Exposed helices pose a mixed chemical problem. At this site on Cullin-5 from Poales (the sequence may represent a single domain), aromatic and aliphatic side chains lie among charged ones, so a binder has to cover greasy surface while offering partners to the polar groups it takes out of water.

The target sequence was: MECYENDFEDFLLKNTADYYSIKAQTWILEDSCPDYLLKAEECLKREKDRVAHYLHSSSEPKLSEKVQHELLTQYASQLLEKEHSGCHALLRDDKVEDLSRMYRIFSRITRGLEPVSQIFKQHVTNEGTALVKQAEDAASNKKP

The starting binder, a nanobody, was: EVQLVESGGGLVQAGGSLRLSCVASGITDDVYLLAWYRQPPGNERDWVATIGNRGTYYADSVKGRFTVSRDNAKNTLYLQMNSLEPEDTATYYCWDYFDNIWGQGTLVTVSS

Predicted starting complex, target first:
């Protein structure tokens, strides 16, 4: 692939960005956060498989970063903050497998875990505040 | 499910021309990246040409002789091969990049 290092790699990167940009726009509206993350993880796996078998290995970091950017980096806040399936909802409903996947995926993104950690801290604080209030309300109800 | 079926291979004399077809079924995306690869006897698959929404690219060994195109009906990829040489003898495969689906191949034999 003598042309590969010059024009062809740039062509692949641009087509990859176009493809996943359109997919993300559709998926972010149609899918729950866990379903979106499953699809994104599968896309990243397929990209690595393509490079390993049919492309020059030096393209793998660039192509993988492009896929990650278009599917995950661009939509991180929207995914984490989805009202019925975002990070808060998953924590509230004790969705351990979905949370594990979210952590795994966002840990690979530069500073990707910062917003996840903030949501987790807020959740623990809210749970603690609610328990203290319940105890206070129960104590008030007991005393004449 | 995406499936690709190549056809149009055969025996042709050096200097001749041949047109390969790849009929794709199940492709629904507006953004596409489709490619031709070839596998000479006893060798690995080599990239030949790629077509996508942003244009076409060719391996140096086929530039000026081969043209990749796609039917407006969106179901068929073509490879027009001109000025064929014995070194073009190979099984030709089409590949859907994003779905990672390959056809079964079609054999092209170029005799001198």
């Amino acid at each position: 692939m003598e042309c590969y290092e010059n024009d062809f790699e740039d062509f692949l990167l641009k087509n990859t960005a176009d493809y996943y940009s359109i997919k993300a726009q559709t998926w972010i509206l149609e899918d729950s956060c866990p379903d979106y993350l499953l699809k994104a993880e599968e896309c990243l796996k397929r990209e690595k498989d393509r490079v390993a078998h049919y492309l020059h290995s030096s393209s793998e970091p660039k192509l993988s970063e492009k896929v990650q950017h278009e599917l995950l980096t661009q939509y991180a806040s929207q995914l984490l903050e989805k009202e019925h399936s975002g990070c808060h909802a998953l924590l509230r409903d004790d969705k351990v497998e979905d949370l594990s996947r979210m952590y795994r995926i966002f840990s690979r993104i530069t500073r990707g875990l910062e917003p996840v950690s903030q949501i987790f801290k807020q959740h623990v604080t809210n749970e603690g505040t609610a328990l203290v209030k319940q105890a206070e309300d129960a104590a008030s109800n007991k005393k004449p | 499910e995406v499936q690709l079926v190549e056809s149009g291979g055969g025996l042709v004399q050096a200097g001749g021309s041949l047109r390969l077809s790849c009929v794709a079924s199940g492709i629904t995306d507006d953004v596409y990246l489709l490619a031709w690869y070839r596998q000479p006897p006893g060798n690995e698959r080599d990239w030949v040409a790629t077509i996508g929404n942003r244009g076409t690219y060719y391996a140096d060994s086929v530039k000026g002789r081969f043209t990749v195109s796609r039917d407006n009906a969106k179901n068929t990829l073509y490879l027009q091969m001109n000025s064929l040489e014995p070194e073009d003898t190979a099984t030709y495969y089409c590949w859907d990049y994003f779905d990672n689906i390959w056809g079964q191949g079609t054999l092209v034999t170029v005799s001198s």

Residues were numbered sequentially along each chain, not by an antibody scheme. All structures and binding outcomes here were computed, and none was measured. Each step mutated the best nanobody so far, called the parent.

Step 1 put serine in place of Asp30, histidine in place of Tyr57 and phenylalanine in place of Tyr97. Predicted affinity for the target worsened. Ser30 in CDR1 only grazed the target, and His57 in CDR2 kept the old packing. In CDR3, Phe97 still lay against target Arg50 and Leu55 but lacked the hydroxyl that had hydrogen-bonded to target Glu47, a plausible source of the loss.

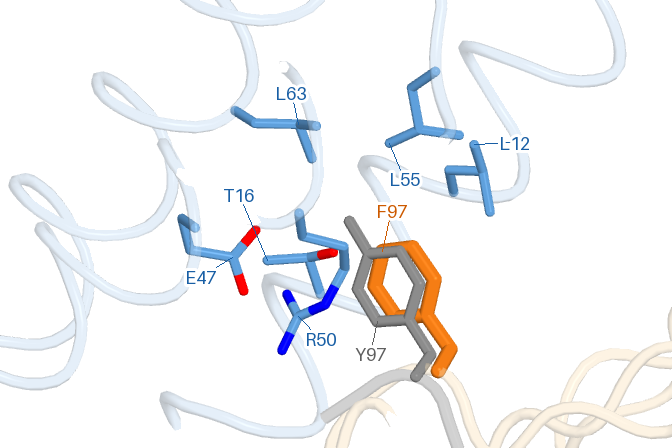
Phenylalanine (orange) in place of Tyr97 (gray), with target residues including Glu47, Arg50 and Leu55 in blue. Each close-up shows one of several predicted models, with close polar atoms joined by dashes; some don't hold up in repeat predictions, and the text doesn't count them.

Step 2 put histidine in place of Arg54, arginine in place of Tyr57 and valine in place of Phe98. Of parent and variant, the better predicted binder was the parent. In CDR2, His54 lost the salt bridge to target Asp18, and Arg57 packed only against target Phe11. In CDR3, the small valine gave up the ring's contacts with target Thr16, Tyr19 and Tyr20.

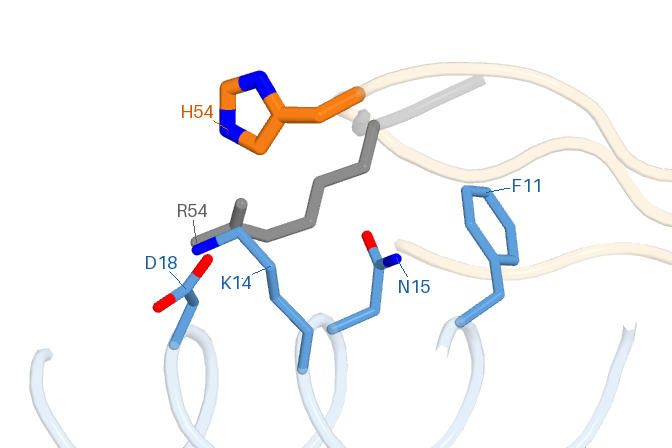
Histidine in place of Arg54, beside target Phe11, Lys14, Asn15 and Asp18.

Step 3 put tyrosine in place of Val31, leucine in place of Phe98 and phenylalanine in place of Asp99. This form was predicted to perform far worse than the parent. Tyr31 lost valine's CDR1 contacts with target Asp18 and Tyr19, Leu98 kept only target Tyr19 as a packing partner, and Phe99 hardly reached the target. The added rings apparently found nowhere to settle.

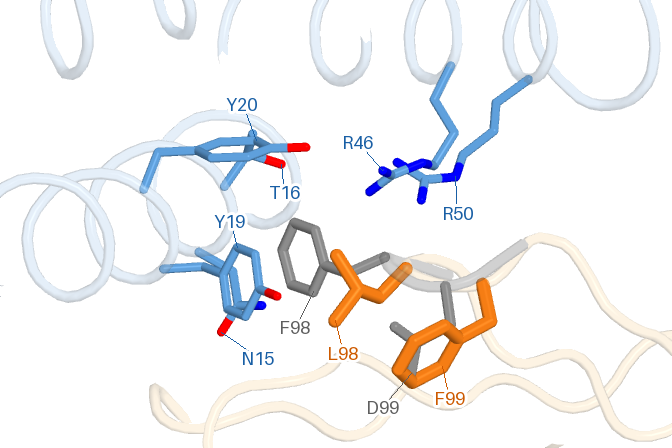
Leucine in place of Phe98 and phenylalanine in place of Asp99, near target Tyr19, Tyr20 and Arg50.

Step 4 put phenylalanine in place of Tyr97, methionine in place of Phe98 and glycine in place of Asp99. The takeaway was that predicted binding deteriorated sharply. No reliable arrangement of the complex emerged, so new contacts could not be read. Removing a hydroxyl and a ring while adding a flexible glycine may have unsettled CDR3.

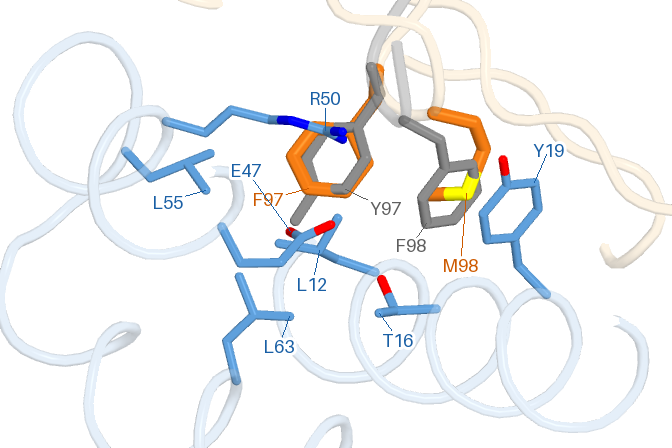
Phenylalanine in place of Tyr97 and methionine in place of Phe98, near target Tyr19, Glu47 and Arg50.

Step 5 put tyrosine in place of Leu33 and phenylalanine in place of Gly55. Computed affinity worsened greatly. Leu33 in CDR1 had rested on target Phe11 and Asn15. Phe55 in CDR2 now contacted both, Tyr33 met target Leu12 instead, and binder Phe98 lost a backbone hydrogen bond. Two larger side chains may have crowded the fit.

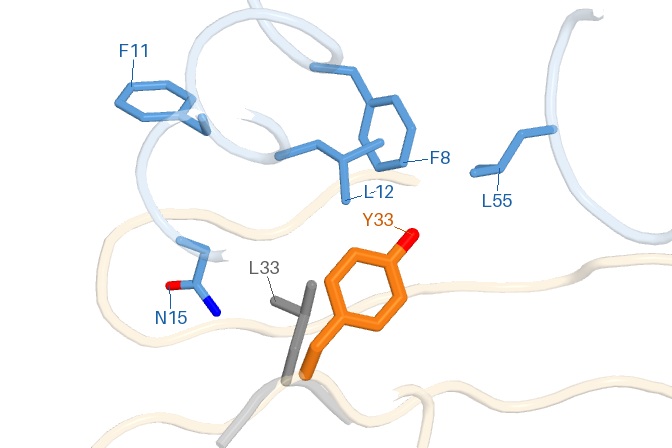
Tyrosine in place of Leu33, near target Phe11, Leu12 and Asn15.

Step 6 put asparagine in place of Tyr32, methionine in place of Ile51 and isoleucine in place of Tyr97. Of the two designs, the better modelled binder was the parent, by a wide margin. The variant could not be placed with confidence. Binder Tyr32 and Ile51 had been marginal contacts, so suspicion fell on losing Tyr97, though altered loop shapes could also have contributed.

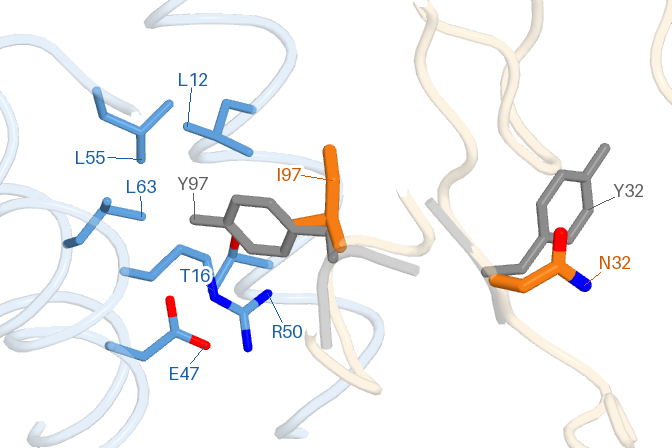
Isoleucine in place of Tyr97 and asparagine in place of Tyr32, with target Leu12, Glu47 and Arg50.

Step 7 put proline in place of Val31, threonine in place of Gly55 and phenylalanine in place of Tyr97. Against the target, this form was expected to fare far worse than the parent. Its placement was uncertain. Beyond the missing hydroxyl, introducing proline and removing glycine both restrict the backbone, which might have distorted CDR1 and CDR2.

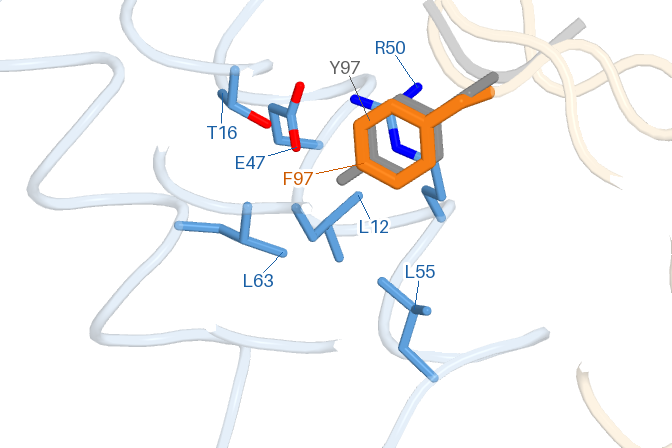
Phenylalanine in place of Tyr97, among target Leu12, Glu47, Arg50 and Leu55.

Step 8 put isoleucine in place of Trp95, methionine in place of Tyr97 and tyrosine in place of Phe98. The upshot was that modelled binding deteriorated. Within CDR3, Ile95 no longer packed against target Arg50, and Met97 made no hydrogen bond to target Glu47. Tyr98 bonded to the backbone of target Asn15 but left target Thr16 and Tyr20, suggesting that its hydroxyl displaced the ring.

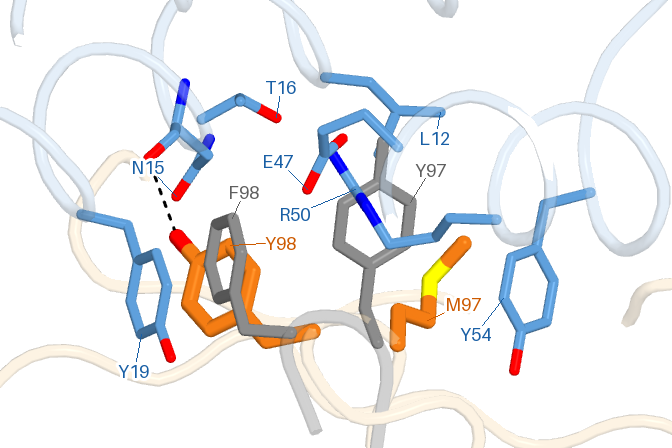
Tyrosine in place of Phe98 and methionine in place of Tyr97, near target Asn15, Tyr19, Glu47 and Tyr54.

Step 9 put leucine in place of Ile51, threonine in place of Gly55 and arginine in place of Asp99. Predicted affinity fell. None of these positions had much contact before or after. The effect may have been indirect, since binder Arg54 stopped packing against target Phe11 and Lys14, and binder Asp29 against target Tyr19.

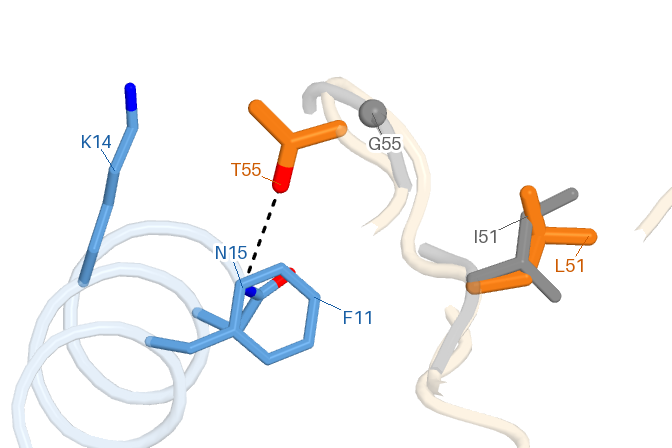
Threonine in place of Gly55 and leucine in place of Ile51, with the parent overlaid on the new pose beside target Phe11, Lys14 and Asn15.

Step 10 put tyrosine in place of Arg54 and valine in place of Phe98. Between parent and variant, the predictions strongly preferred the parent. There was no dependable complex to inspect, but tyrosine could not reproduce the salt bridge to target Asp18, and valine again removed the ring that had lain against target Tyr19 and Tyr20.

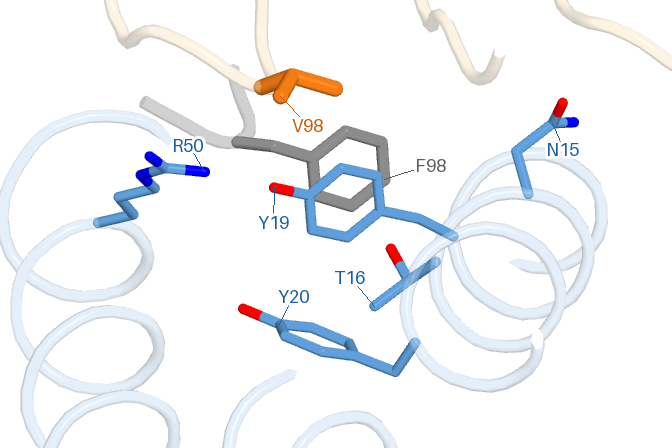
Valine in place of Phe98, near target Thr16, Tyr19 and Tyr20.

Step 11 put valine in place of Ile51, tryptophan in place of Tyr57 and serine in place of Phe98. This form was computed to perform far worse than the parent. It found no convincing position on the target. A small, polar serine was probably a poor substitute for the packed ring, although tryptophan's bulk could also have interfered.

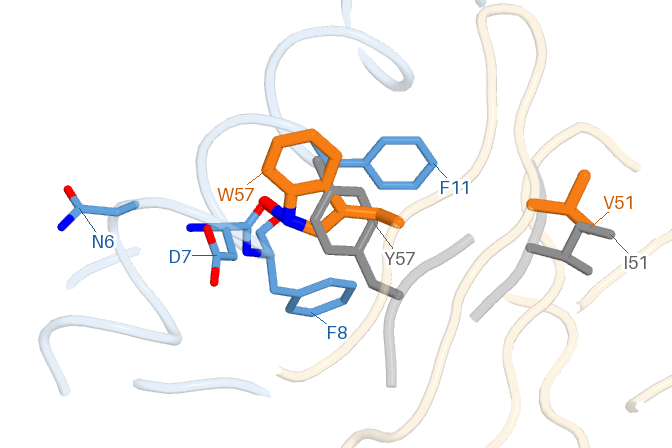
Tryptophan in place of Tyr57 and valine in place of Ile51, near target Asp7, Phe8 and Phe11.

Step 12 put alanine in place of Thr56, histidine in place of Tyr57 and aspartate in place of Asn100. The takeaway was that predicted binding improved, and this variant became the parent. Ala56 made no lasting contact, and His57 kept tyrosine's packing against target Asp7, Phe8 and Phe11. Asp100 in CDR3 brought a negative charge near target Arg46 and Arg50, which may have helped. It only brushed them, however, and binder Phe98 lost a backbone hydrogen bond, so the contacts did not fully explain the gain.

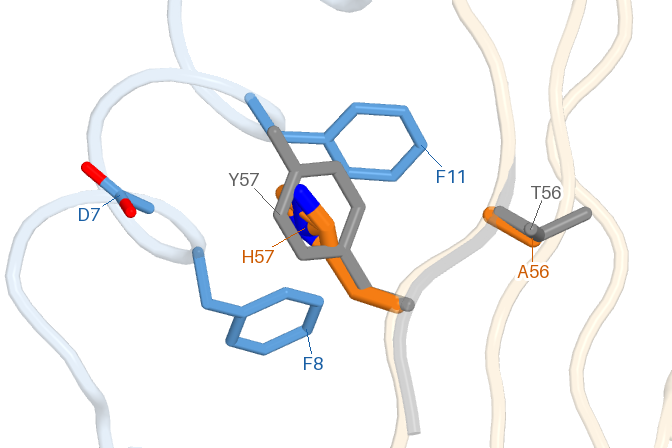
Histidine in place of Tyr57 and alanine in place of Thr56, beside target Asp7, Phe8 and Phe11.

Step 13 put isoleucine in place of Thr50 and serine in place of Gly52. Computed affinity improved, and both CDR2 mutations were carried forward. Ile50 met target Phe8 and Phe11 as threonine had, but with a wholly nonpolar side chain that probably suited those rings better. Ser52 turned a glancing contact into packing against target Phe11 and a hydrogen bond to target Asn15. Binder Asp100 also gained a salt bridge to target Arg46. Neither mutation could be credited alone.

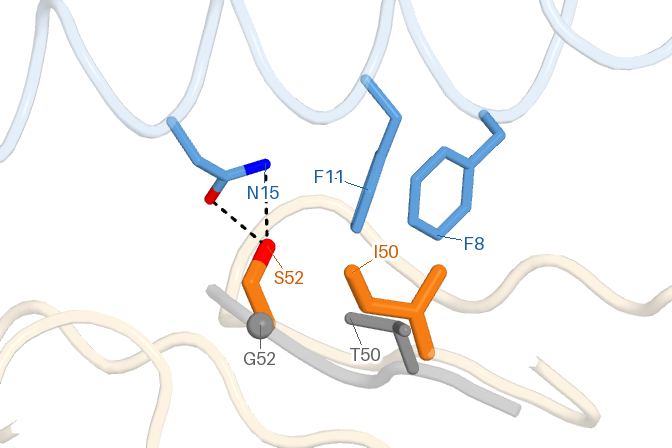
Isoleucine in place of Thr50 and serine in place of Gly52, beside target Phe8, Phe11 and Asn15.

Step 14 put valine in place of Ile50, tyrosine in place of His57 and arginine in place of Tyr97. Of the two designs, the better predicted binder was the parent, by far. Val50 and Tyr57 kept the same partners. Arg97 formed a salt bridge with target Glu47 but brought positive charge close to target Arg50, which lost its salt bridge to binder Asp100. Repulsion and lost ring packing plausibly outweighed the new pairing.

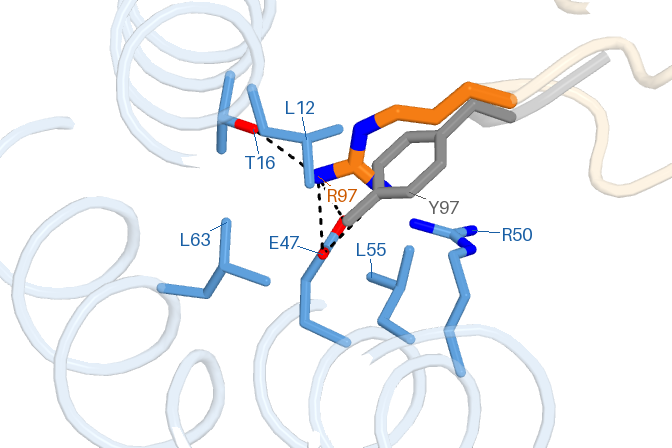
Arginine in place of Tyr97, near target Thr16, Glu47 and Arg50.

Step 15 put phenylalanine in place of Ile50 and glutamine in place of Arg54. Against the target, this form was predicted to perform better than the parent, which it replaced. Phe50 kept target Phe8 and exchanged target Phe11 for Leu12. Gln54 preserved the packing against target Phe11 and Lys14 and held target Asp18 by a hydrogen bond, suggesting that a salt bridge was dispensable there. In the binder's framework, Tyr37 gained packing against target Tyr54, and Asp46 engaged target Glu2. The two mutations' contributions could not be separated.

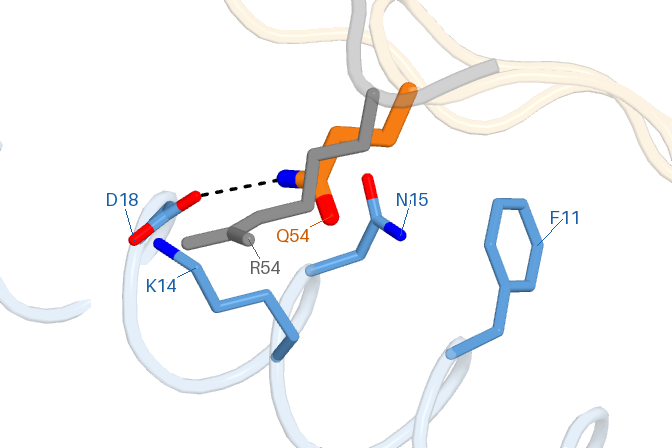
Glutamine in place of Arg54, beside target Phe11, Lys14 and Asp18.

Step 16 put histidine in place of Tyr97 and valine in place of Phe98. The upshot was that expected binding deteriorated severely. The modelled complex was too uncertain to interpret, but the shorter side chains probably could not span the surface from target Glu47 to Tyr19 as the parent's rings had.

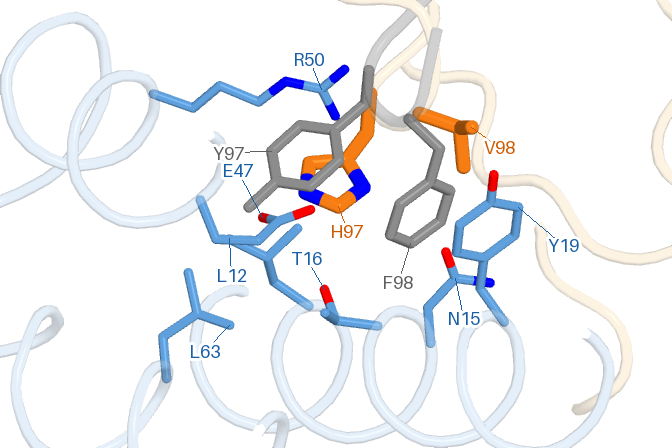
Histidine in place of Tyr97 and valine in place of Phe98, near target Tyr19, Glu47 and Arg50.

The best design came from step 15 and differed from the start by Phe50, Ser52, Gln54, Ala56, His57 and Asp100. It was predicted to bind far better than the starting nanobody, with a confidently modelled interface.

Its sequence was: EVQLVESGGGLVQAGGSLRLSCVASGITDDVYLLAWYRQPPGNERDWVAFISNQGAHYADSVKGRFTVSRDNAKNTLYLQMNSLEPEDTATYYCWDYFDDIWGQGTLVTVSS

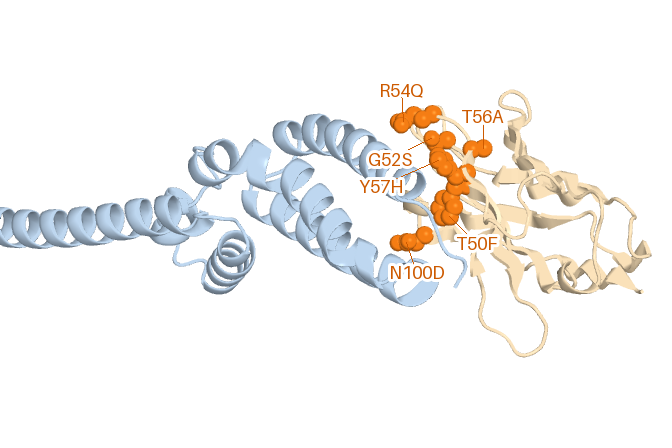
The whole final complex, with the target in pale blue, the binder in pale orange and side chains that differ from the start as orange spheres.

The predictions favored an aromatic CDR3. Binder Tyr97 offered a hydroxyl to target Glu47 and a ring to target Arg50 and Leu55, while binder Phe98 covered target Thr16, Tyr19 and Tyr20. Every variant that replaced either fared worse, though always with other mutations present. Around them, binder Trp95, Trp102 and Tyr37 lay against target Tyr54, and the acidic binder Asp100 paired with target Arg46 and Arg50.

In CDR2, the predictions favored a large hydrophobic side chain at position 50, a small hydrogen-bonding one at 52, a polar one long enough to reach target Asp18 at 54, and a modest ring at 57. In CDR1, they favored keeping the aliphatic Val31 and Leu33, with Asp29 facing target Lys23. They disfavored designs that added bulky rings at binder positions 31, 33 or 55, gave up the CDR3 rings, or set a positive charge beside target Arg50.